The target is a DUF86 domain-containing protein from Actinomycetes: MHPDSAALLWDARSAATAISHFIAGVDRSDYLEDALRRRAVEREFEIAGEALGRLRHIDPSTAARVPRLAEAVGMRNILIHGYATVVDERVYDTAVSDIPDLIDALTLLLAEAGSATPPTS

The starting design is a 91-residue minibinder: SDTAEEALNLLEALAEGVDYDKNLDKLEKIAEAVENDEGASKAGKKFAKLFKEFKKTIDEIDERGKATEEEKKKMKKLYKEIKKALKEYGQ

Backbone model:
């Protein structure tokens, strides 16, 4: 694992955990009616997608173990560049379907990083 | 034309975030080929010019890490204009 990967994995998991928190117990109709929650979730997707895109660049073998990484990077690009209409239902559905597995994978990878000796130590 | 149809499909994939890096690169190559084609139609040349500005704006946003509200409005307008030019090019 690249020495800088742990920080990127931490940033991605922190953002994914925030998304999970923001949608906990929130059905689709409540999500669609709550602009503040929508913007908070969107921002966390931007953070997660940027961290995962950087991870793919510096540590492709670790990045290959992250489920649906390309979709997370794609979501970030849509949200950040502004050329596409953001479909709020799609953002909610992505959060519900993808975030739990993402958190589990990132948690496993961080546990492995914590047990490994850093290359410089 | 086949070129216009391919470019429209790539543009749609970008709007859905599908295989973003590869599809943006492919679309850029098409725009460059059209720009360099002296026989390209007015619609094709308009597409190439609009896409050049679109890609430049993407690169500026990526360098800064955040789009301004004005840049988001510009990007939405460019996307719509590129799509229109490609539909005309394909006729």
């Amino acid at each position: 694992m690249h020495p800088d990967s742990a920080a990127l994995l931490w940033d991605a998991r922190s953002a994914a955990t925030a998304i999970s928190h923001f949608i906990a117990g929130v059905d689709r109709s409540d999500y669609l009616e709550d602009a503040l929650r929508r913007r908070a979730v969107e921002r966390e997707f931007e953070i997660a997608g940027e961290a995962l895109g950087r991870l793919r660049h510096i540590d492709p073998s670790t990045a290959a173990r992250v489920p649906r990484l390309a979709e997370a990077v794609g979501m970030r690009n849509i949200l950040i560049h502004g050329y596409a209409t953001v479909v709020d239902e799609r953002v909610y559905d992505t959060a519900v379907s993808d975030i739990p597995d993402l958190i589990d994978a990132l948690t496993l990878l961080l546990a492995e990083a914590g047990s490994a000796t850093p290359p410089t130590s | 034309s086949d070129t216009a149809e391919e470019a429209l499909n790539l543009l749609e994939a970008l709007a859905e975030g599908v295989d973003y890096d590869k599809n943006l690169d492919k679309l850029e190559k098409i725009a460059e080929a059209v720009e360099n084609d002296e026989g390209a139609s007015k619609a094709g040349k308009k597409f190439a010019k609009l896409f050049k500005e679109f890609k430049k704006t993407i690169d500026e946003i990526d360098e800064r890490g955040k789009a301004t509200e004005e840049e988001k409005k510009k990007m939405k307008k460019l996307y719509k204009e590129i799509k229109k030019a490609l539909k005309e090019y394909g006729q």

The site centers on a target helix running through R76, N77, I80 and H81, and the following loop, which carries G82 and Y83. In the starting design, binder L14, F54, M75 and Y79 gather around target Y83, binder I58 and I61 lie against target H81, and binder D62 pairs with target R76. All structures and binding outcomes here are computed, not measured. Each variant is compared with the parent sequence, meaning the best design up to that point, and mutations always refer to the binder.

What does Y20H do in the binder's second helix? Predicted binding is stronger. The tyrosine rests against target N77 and hydrogen bonds to target H81, while the histidine keeps the N77 contact and bonds to target Y83. A smaller polar ring may fit more comfortably among these residues. The gain comes even though binder D21 loses its salt bridge to target R56, and H20 joins the parent sequence.

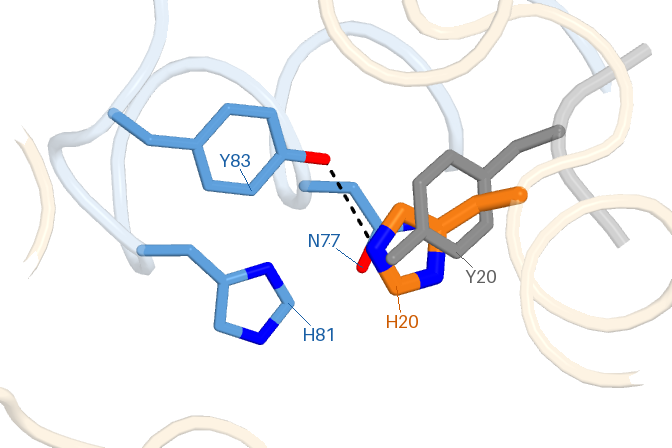
Y20H beside target N77, H81 and Y83, with the old side chain in gray, the new one in orange and target residues in blue. Here and below, any dashes link polar atoms that lie close in one sampled model; the discussion ignores those that don't recur across predictions.

How does E69L, in the fourth helix, fare? The prediction is essentially unchanged. Glutamate forms a salt bridge with target R39, whereas leucine finds no lasting contact with the target. That charge pair apparently contributes little, as is often true of salt bridges exposed to water. The parent sequence keeps E69.

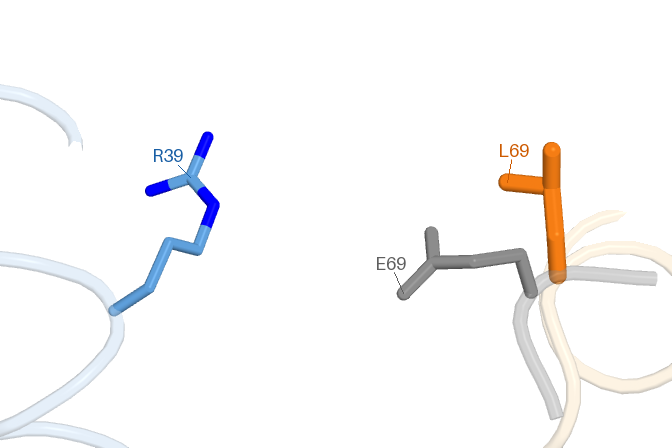
E69L shown with target R39.

What happens with D62N+K76D, in the third and fourth helices? This variant is predicted to bind far worse. In the parent sequence, D62 forms a salt bridge with target R76 and a hydrogen bond with target H81, and binder K76 bonds to the backbone of target G82. The variant cannot be placed reliably on the target, so its contacts are unknown. Removing one charge and reversing another could each be disruptive, and the pair does not tell us which matters more.

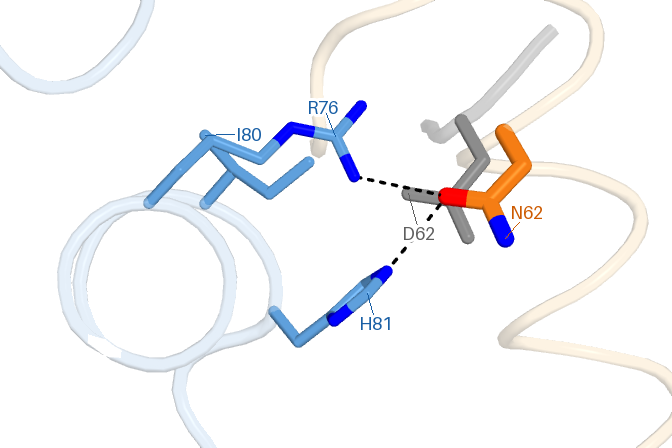
D62N with target R76, I80 and H81.

Where does K66Q+K72H leave the design? It comes out ahead in the prediction. In the loop before the binder's fourth helix, K66 only grazes target R43 and I80, while glutamine settles against R43. Within that helix, histidine keeps the lysine's contact with target G82 and adds a hydrogen bond to the backbone of target I80. Binder M75 slips away from target H81 in this model. Either new contact could explain the gain, as could carrying less positive charge near an arginine-rich surface. Both mutations are carried forward.

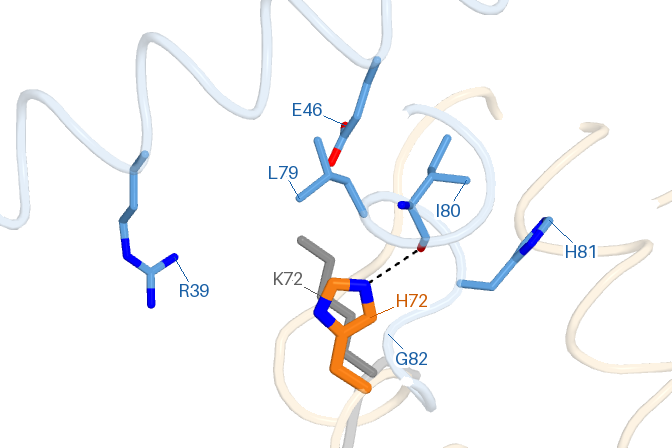
K72H among target R39, E46, L79, I80, H81 and G82.

What about H20Y+I58A, which restores the original tyrosine and shortens a side chain in the third helix? The calculation strongly disfavors it. H20, which by now hydrogen bonds to target H81, gives way to a tyrosine that touches target G74, N77, I78 and H81 without that bond. Alanine still reaches H81 but offers much less nonpolar surface than isoleucine. Farther off, binder L14 loses target Y83, and binder G65 and Q66 lose target R43. The cost cannot be divided between the two mutations, and neither is kept.

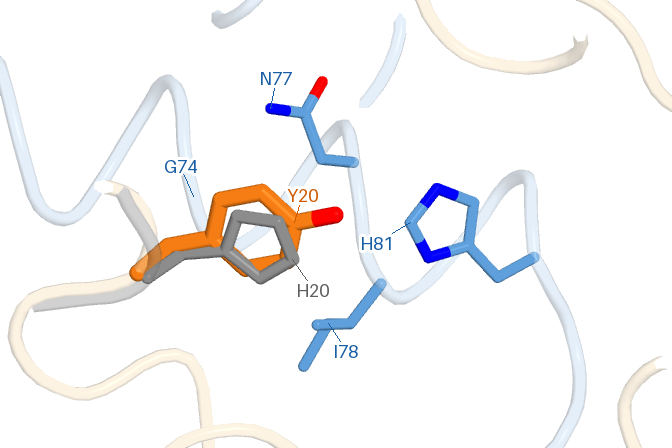
H20Y with target G74, N77, I78 and H81, the old binder superimposed on the new pose.

Does F54M, in the third helix, make a difference? Yes, it is expected to help. Both side chains lie against target Y83, but methionine is flexible where phenylalanine is rigid, which may let its neighbors settle around the tyrosine. Binder A15 now touches Y83, H20 hydrogen bonds to it again, and E16 gains a salt bridge with target R90. The hydrogen bonds from binder L14 to target Y83 and from binder K76 to target G82 drop out. M54 enters the parent sequence.

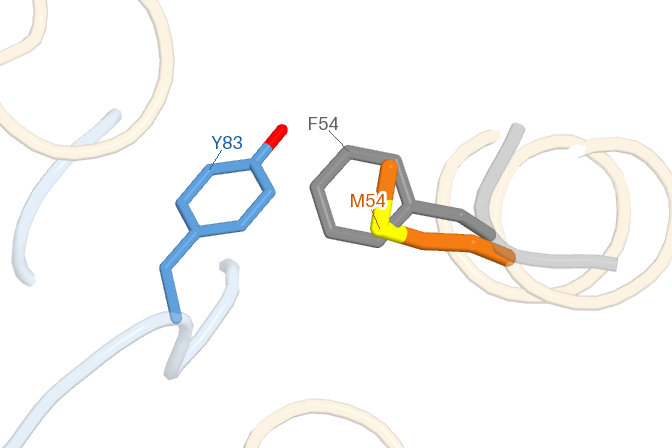
F54M next to target Y83.

What does a larger ring do in H72W? Predicted binding is much weaker. The histidine bonds to the backbone of target L79 and I80 and sits against I80 and G82. Tryptophan preserves the hydrogen bonds but trades that packing for contact with target R39, and binder H20 no longer rests on target H81. Hydrogen bonding alone therefore seems insufficient here, perhaps because the bulkier ring cannot nestle against the end of the target helix. H72 stays.

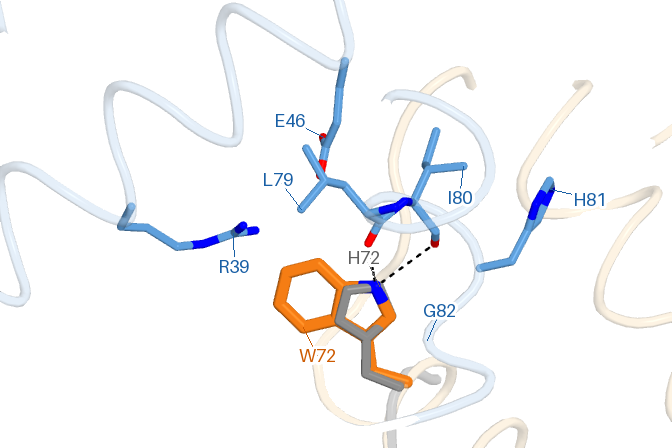
H72W among target R39, E46, L79, I80, H81 and G82.

How does the loop before the fourth helix take G65S? The variant comes out about level in the prediction. Serine retains the glycine's backbone hydrogen bond to target R43 and adds a bond to target E50. A new hydrogen bond often just replaces one made with water, which may be why this one brings no clear benefit. The glycine is retained.

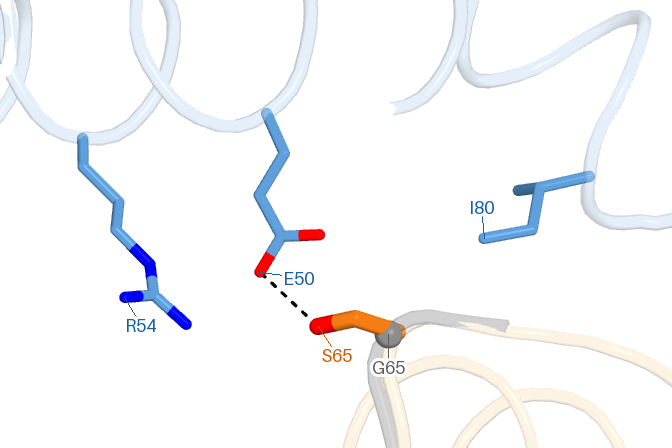
G65S with target E50, R54 and I80.

What comes of placing an aromatic ring on the fourth helix with E69Y? Predicted binding hardly moves. In the current parent sequence, the glutamate has no persistent partner on the target, and tyrosine finds none either. Together with E69L, this suggests that position 69 lies outside the working interface. The mutation is left behind.

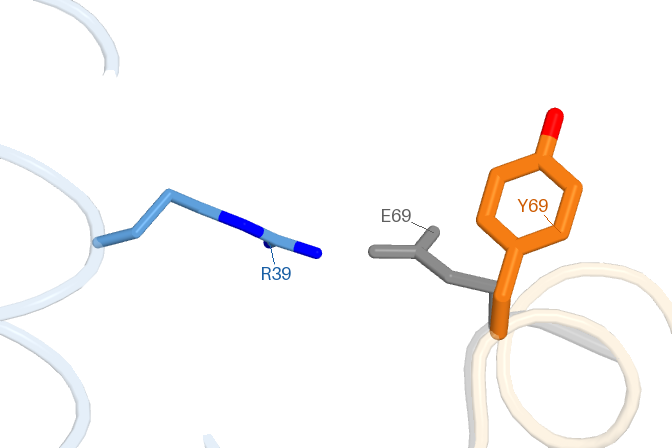
E69Y shown with target R39.

How does I58Y play out in the middle of the interface? It is expected to hurt badly. Like isoleucine, the tyrosine contacts target H81 and Y83, and its backbone adds a hydrogen bond to H81. Its neighbors, however, lose ground: binder H20 gives up its bond to H81, A15 its contact with Y83, and E16 its salt bridge with target R90. The large ring probably shifts the surrounding fit. Binder D21 regains target R56 without rescuing the variant, and I58 remains.

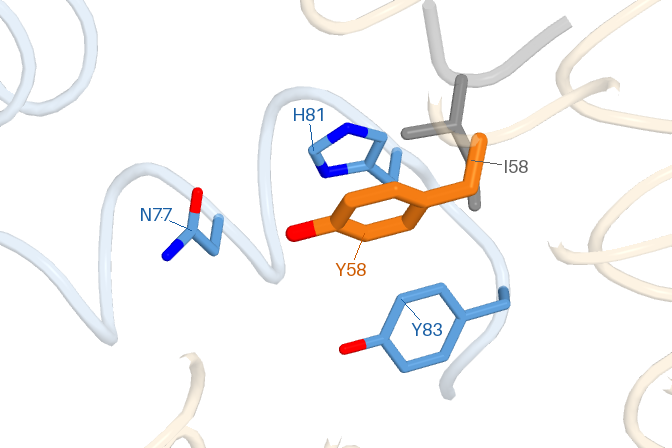
I58Y beside target N77, H81 and Y83.

What if G17H adds a side chain to the loop after the first helix? The variant falls far behind in the prediction. Glycine only brushes target G74, N77 and I78, whereas histidine presses against G74, I78 and R90. Meanwhile, binder A15 loses its packing with target Y83, as does binder H20 with target H81. The new ring may act as a wedge where glycine allows a close approach, and the parent sequence keeps G17.

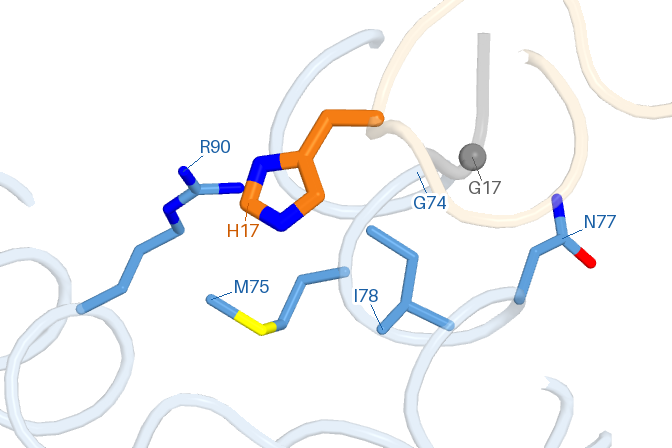
G17H with target G74, M75, N77, I78 and R90.

What is the effect of A15E in the first helix? It is predicted to bind worse. Glutamate maintains the alanine's contact with target Y83 and extends to target A84, but neighboring binder E16 loses its salt bridge with target R90. A charged group may be costly to tuck against these largely nonpolar side chains, and adjacent glutamates may also repel each other. The alanine stays.

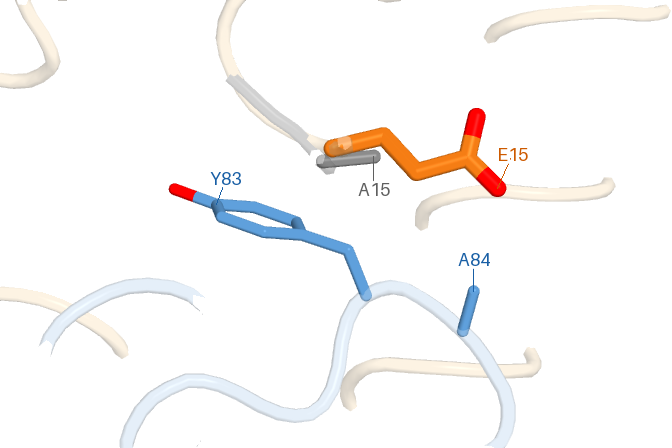
A15E next to target Y83 and A84.

How does A15G+M75I compare, with changes in the first and fourth helices? The calculation disfavors it. Glycine exchanges the alanine's packing on target Y83 for a backbone hydrogen bond to target T85. Isoleucine touches target H81 and Y83, just as methionine does in the current parent sequence. Some contacts appear elsewhere, including binder E69 with target R39, but binder H20 lets go of H81 and M54 lets go of Y83. Those central losses plausibly outweigh the gains, though neither mutation can be singled out. Both are dropped.

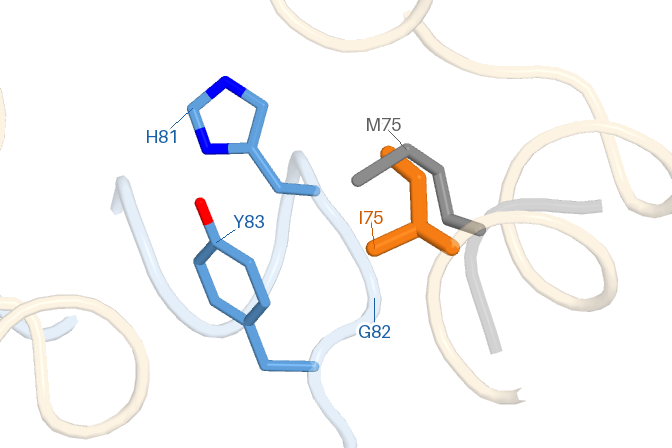
M75I beside target H81, G82 and Y83.

What does a branched, nonpolar side chain do in H72I? Predicted binding is weaker. Isoleucine still touches target G82, but it loses the packing on target I80 and has no polar group to bond with the backbone of target L79 and I80. Binder K76 also loses a hydrogen bond to target T85. Backbone groups at the end of a helix often need outside partners, which may explain why histidine keeps its place.

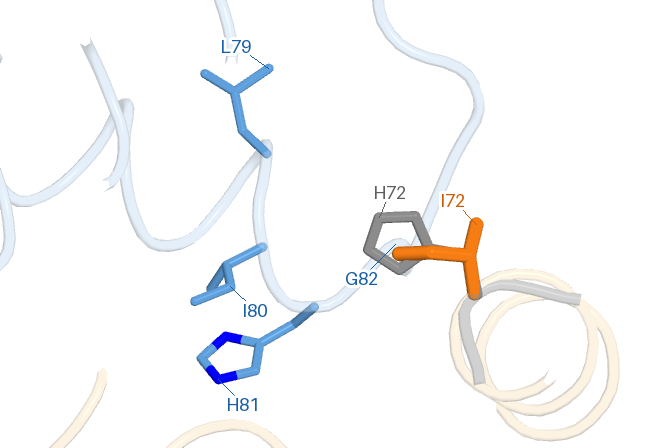
H72I with target L79, I80, H81 and G82.

What follows when I58K puts a charge on the third helix? The variant is predicted to bind much worse and is set aside. Lysine reaches target H81 but not Y83, where isoleucine contacts both, and binder A15 loses Y83 as well. Burying a charge here is probably expensive. Read alongside the tyrosine and alanine variants, this points to a preference for a medium-sized hydrophobic residue.

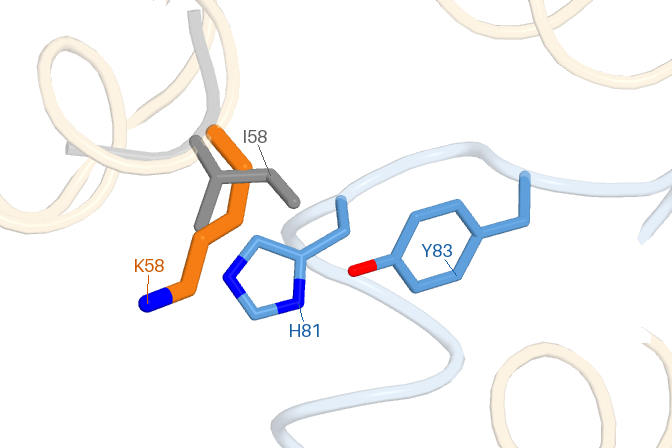
I58K next to target H81 and Y83.

How does a flexible, unbranched side chain fare in H72M? It comes out behind in the prediction. Of the histidine's contacts, methionine keeps only the one with target G82, giving up the backbone hydrogen bonds and the packing on target I80. Binder H20 also stops resting on target H81. Flexibility does not appear to substitute for a compact ring that can hydrogen bond.

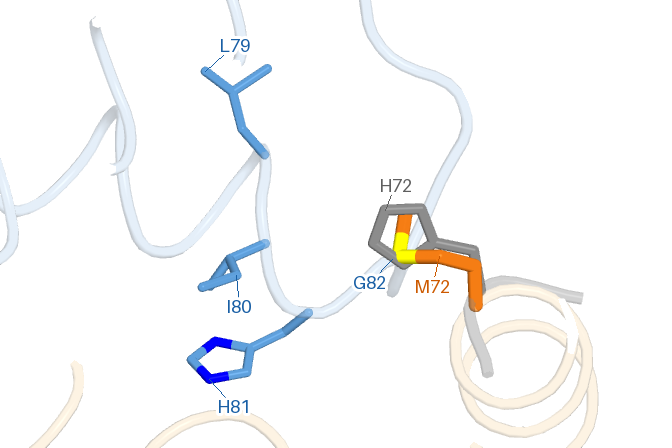
H72M with target L79, I80, H81 and G82.

The best design overall carries Y20H+F54M+K66Q+K72H, has a confidently modelled interface and is predicted to bind far better than the start: SDTAEEALNLLEALAEGVDHDKNLDKLEKIAEAVENDEGASKAGKKFAKLFKEMKKTIDEIDERGQATEEEHKKMKKLYKEIKKALKEYGQ

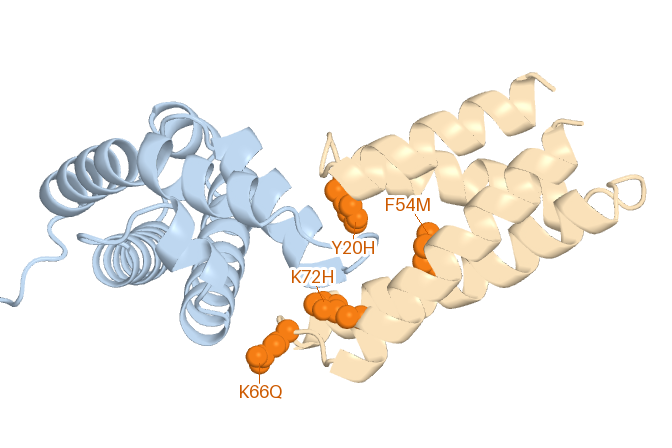
The final complex, with the target in pale blue, the binder in pale orange and side chains that differ from the start as orange spheres.

The predictions favor a binder that closely surrounds target H81 and Y83 with mostly nonpolar side chains, here L14, A15, M54, I58, I61, M75 and Y79. Fit matters within this patch: methionine is preferred to phenylalanine at 54, isoleucine suits 58, and a small alanine suits 15. Compact polar rings are favored alongside it, with binder H20 bonding to target H81 and Y83, and binder H72 to the backbone of target L79 and I80. Around them, binder D62 and E16 offer acids to target R76 and R90, binder G65 and Q66 meet target R43, and binder K76 meets target G82 and T85, although no variant isolates the worth of these contacts.

The calculations argue against bulky rings at binder positions 17 and 58, glutamate at 15, lysine at 58, an oversized or nonpolar residue at 72, and the D62N+K76D pair. Changes at 69 and serine at 65 make little predicted difference. Above all, they disfavor adding contacts at the expense of the fit around target H81 and Y83.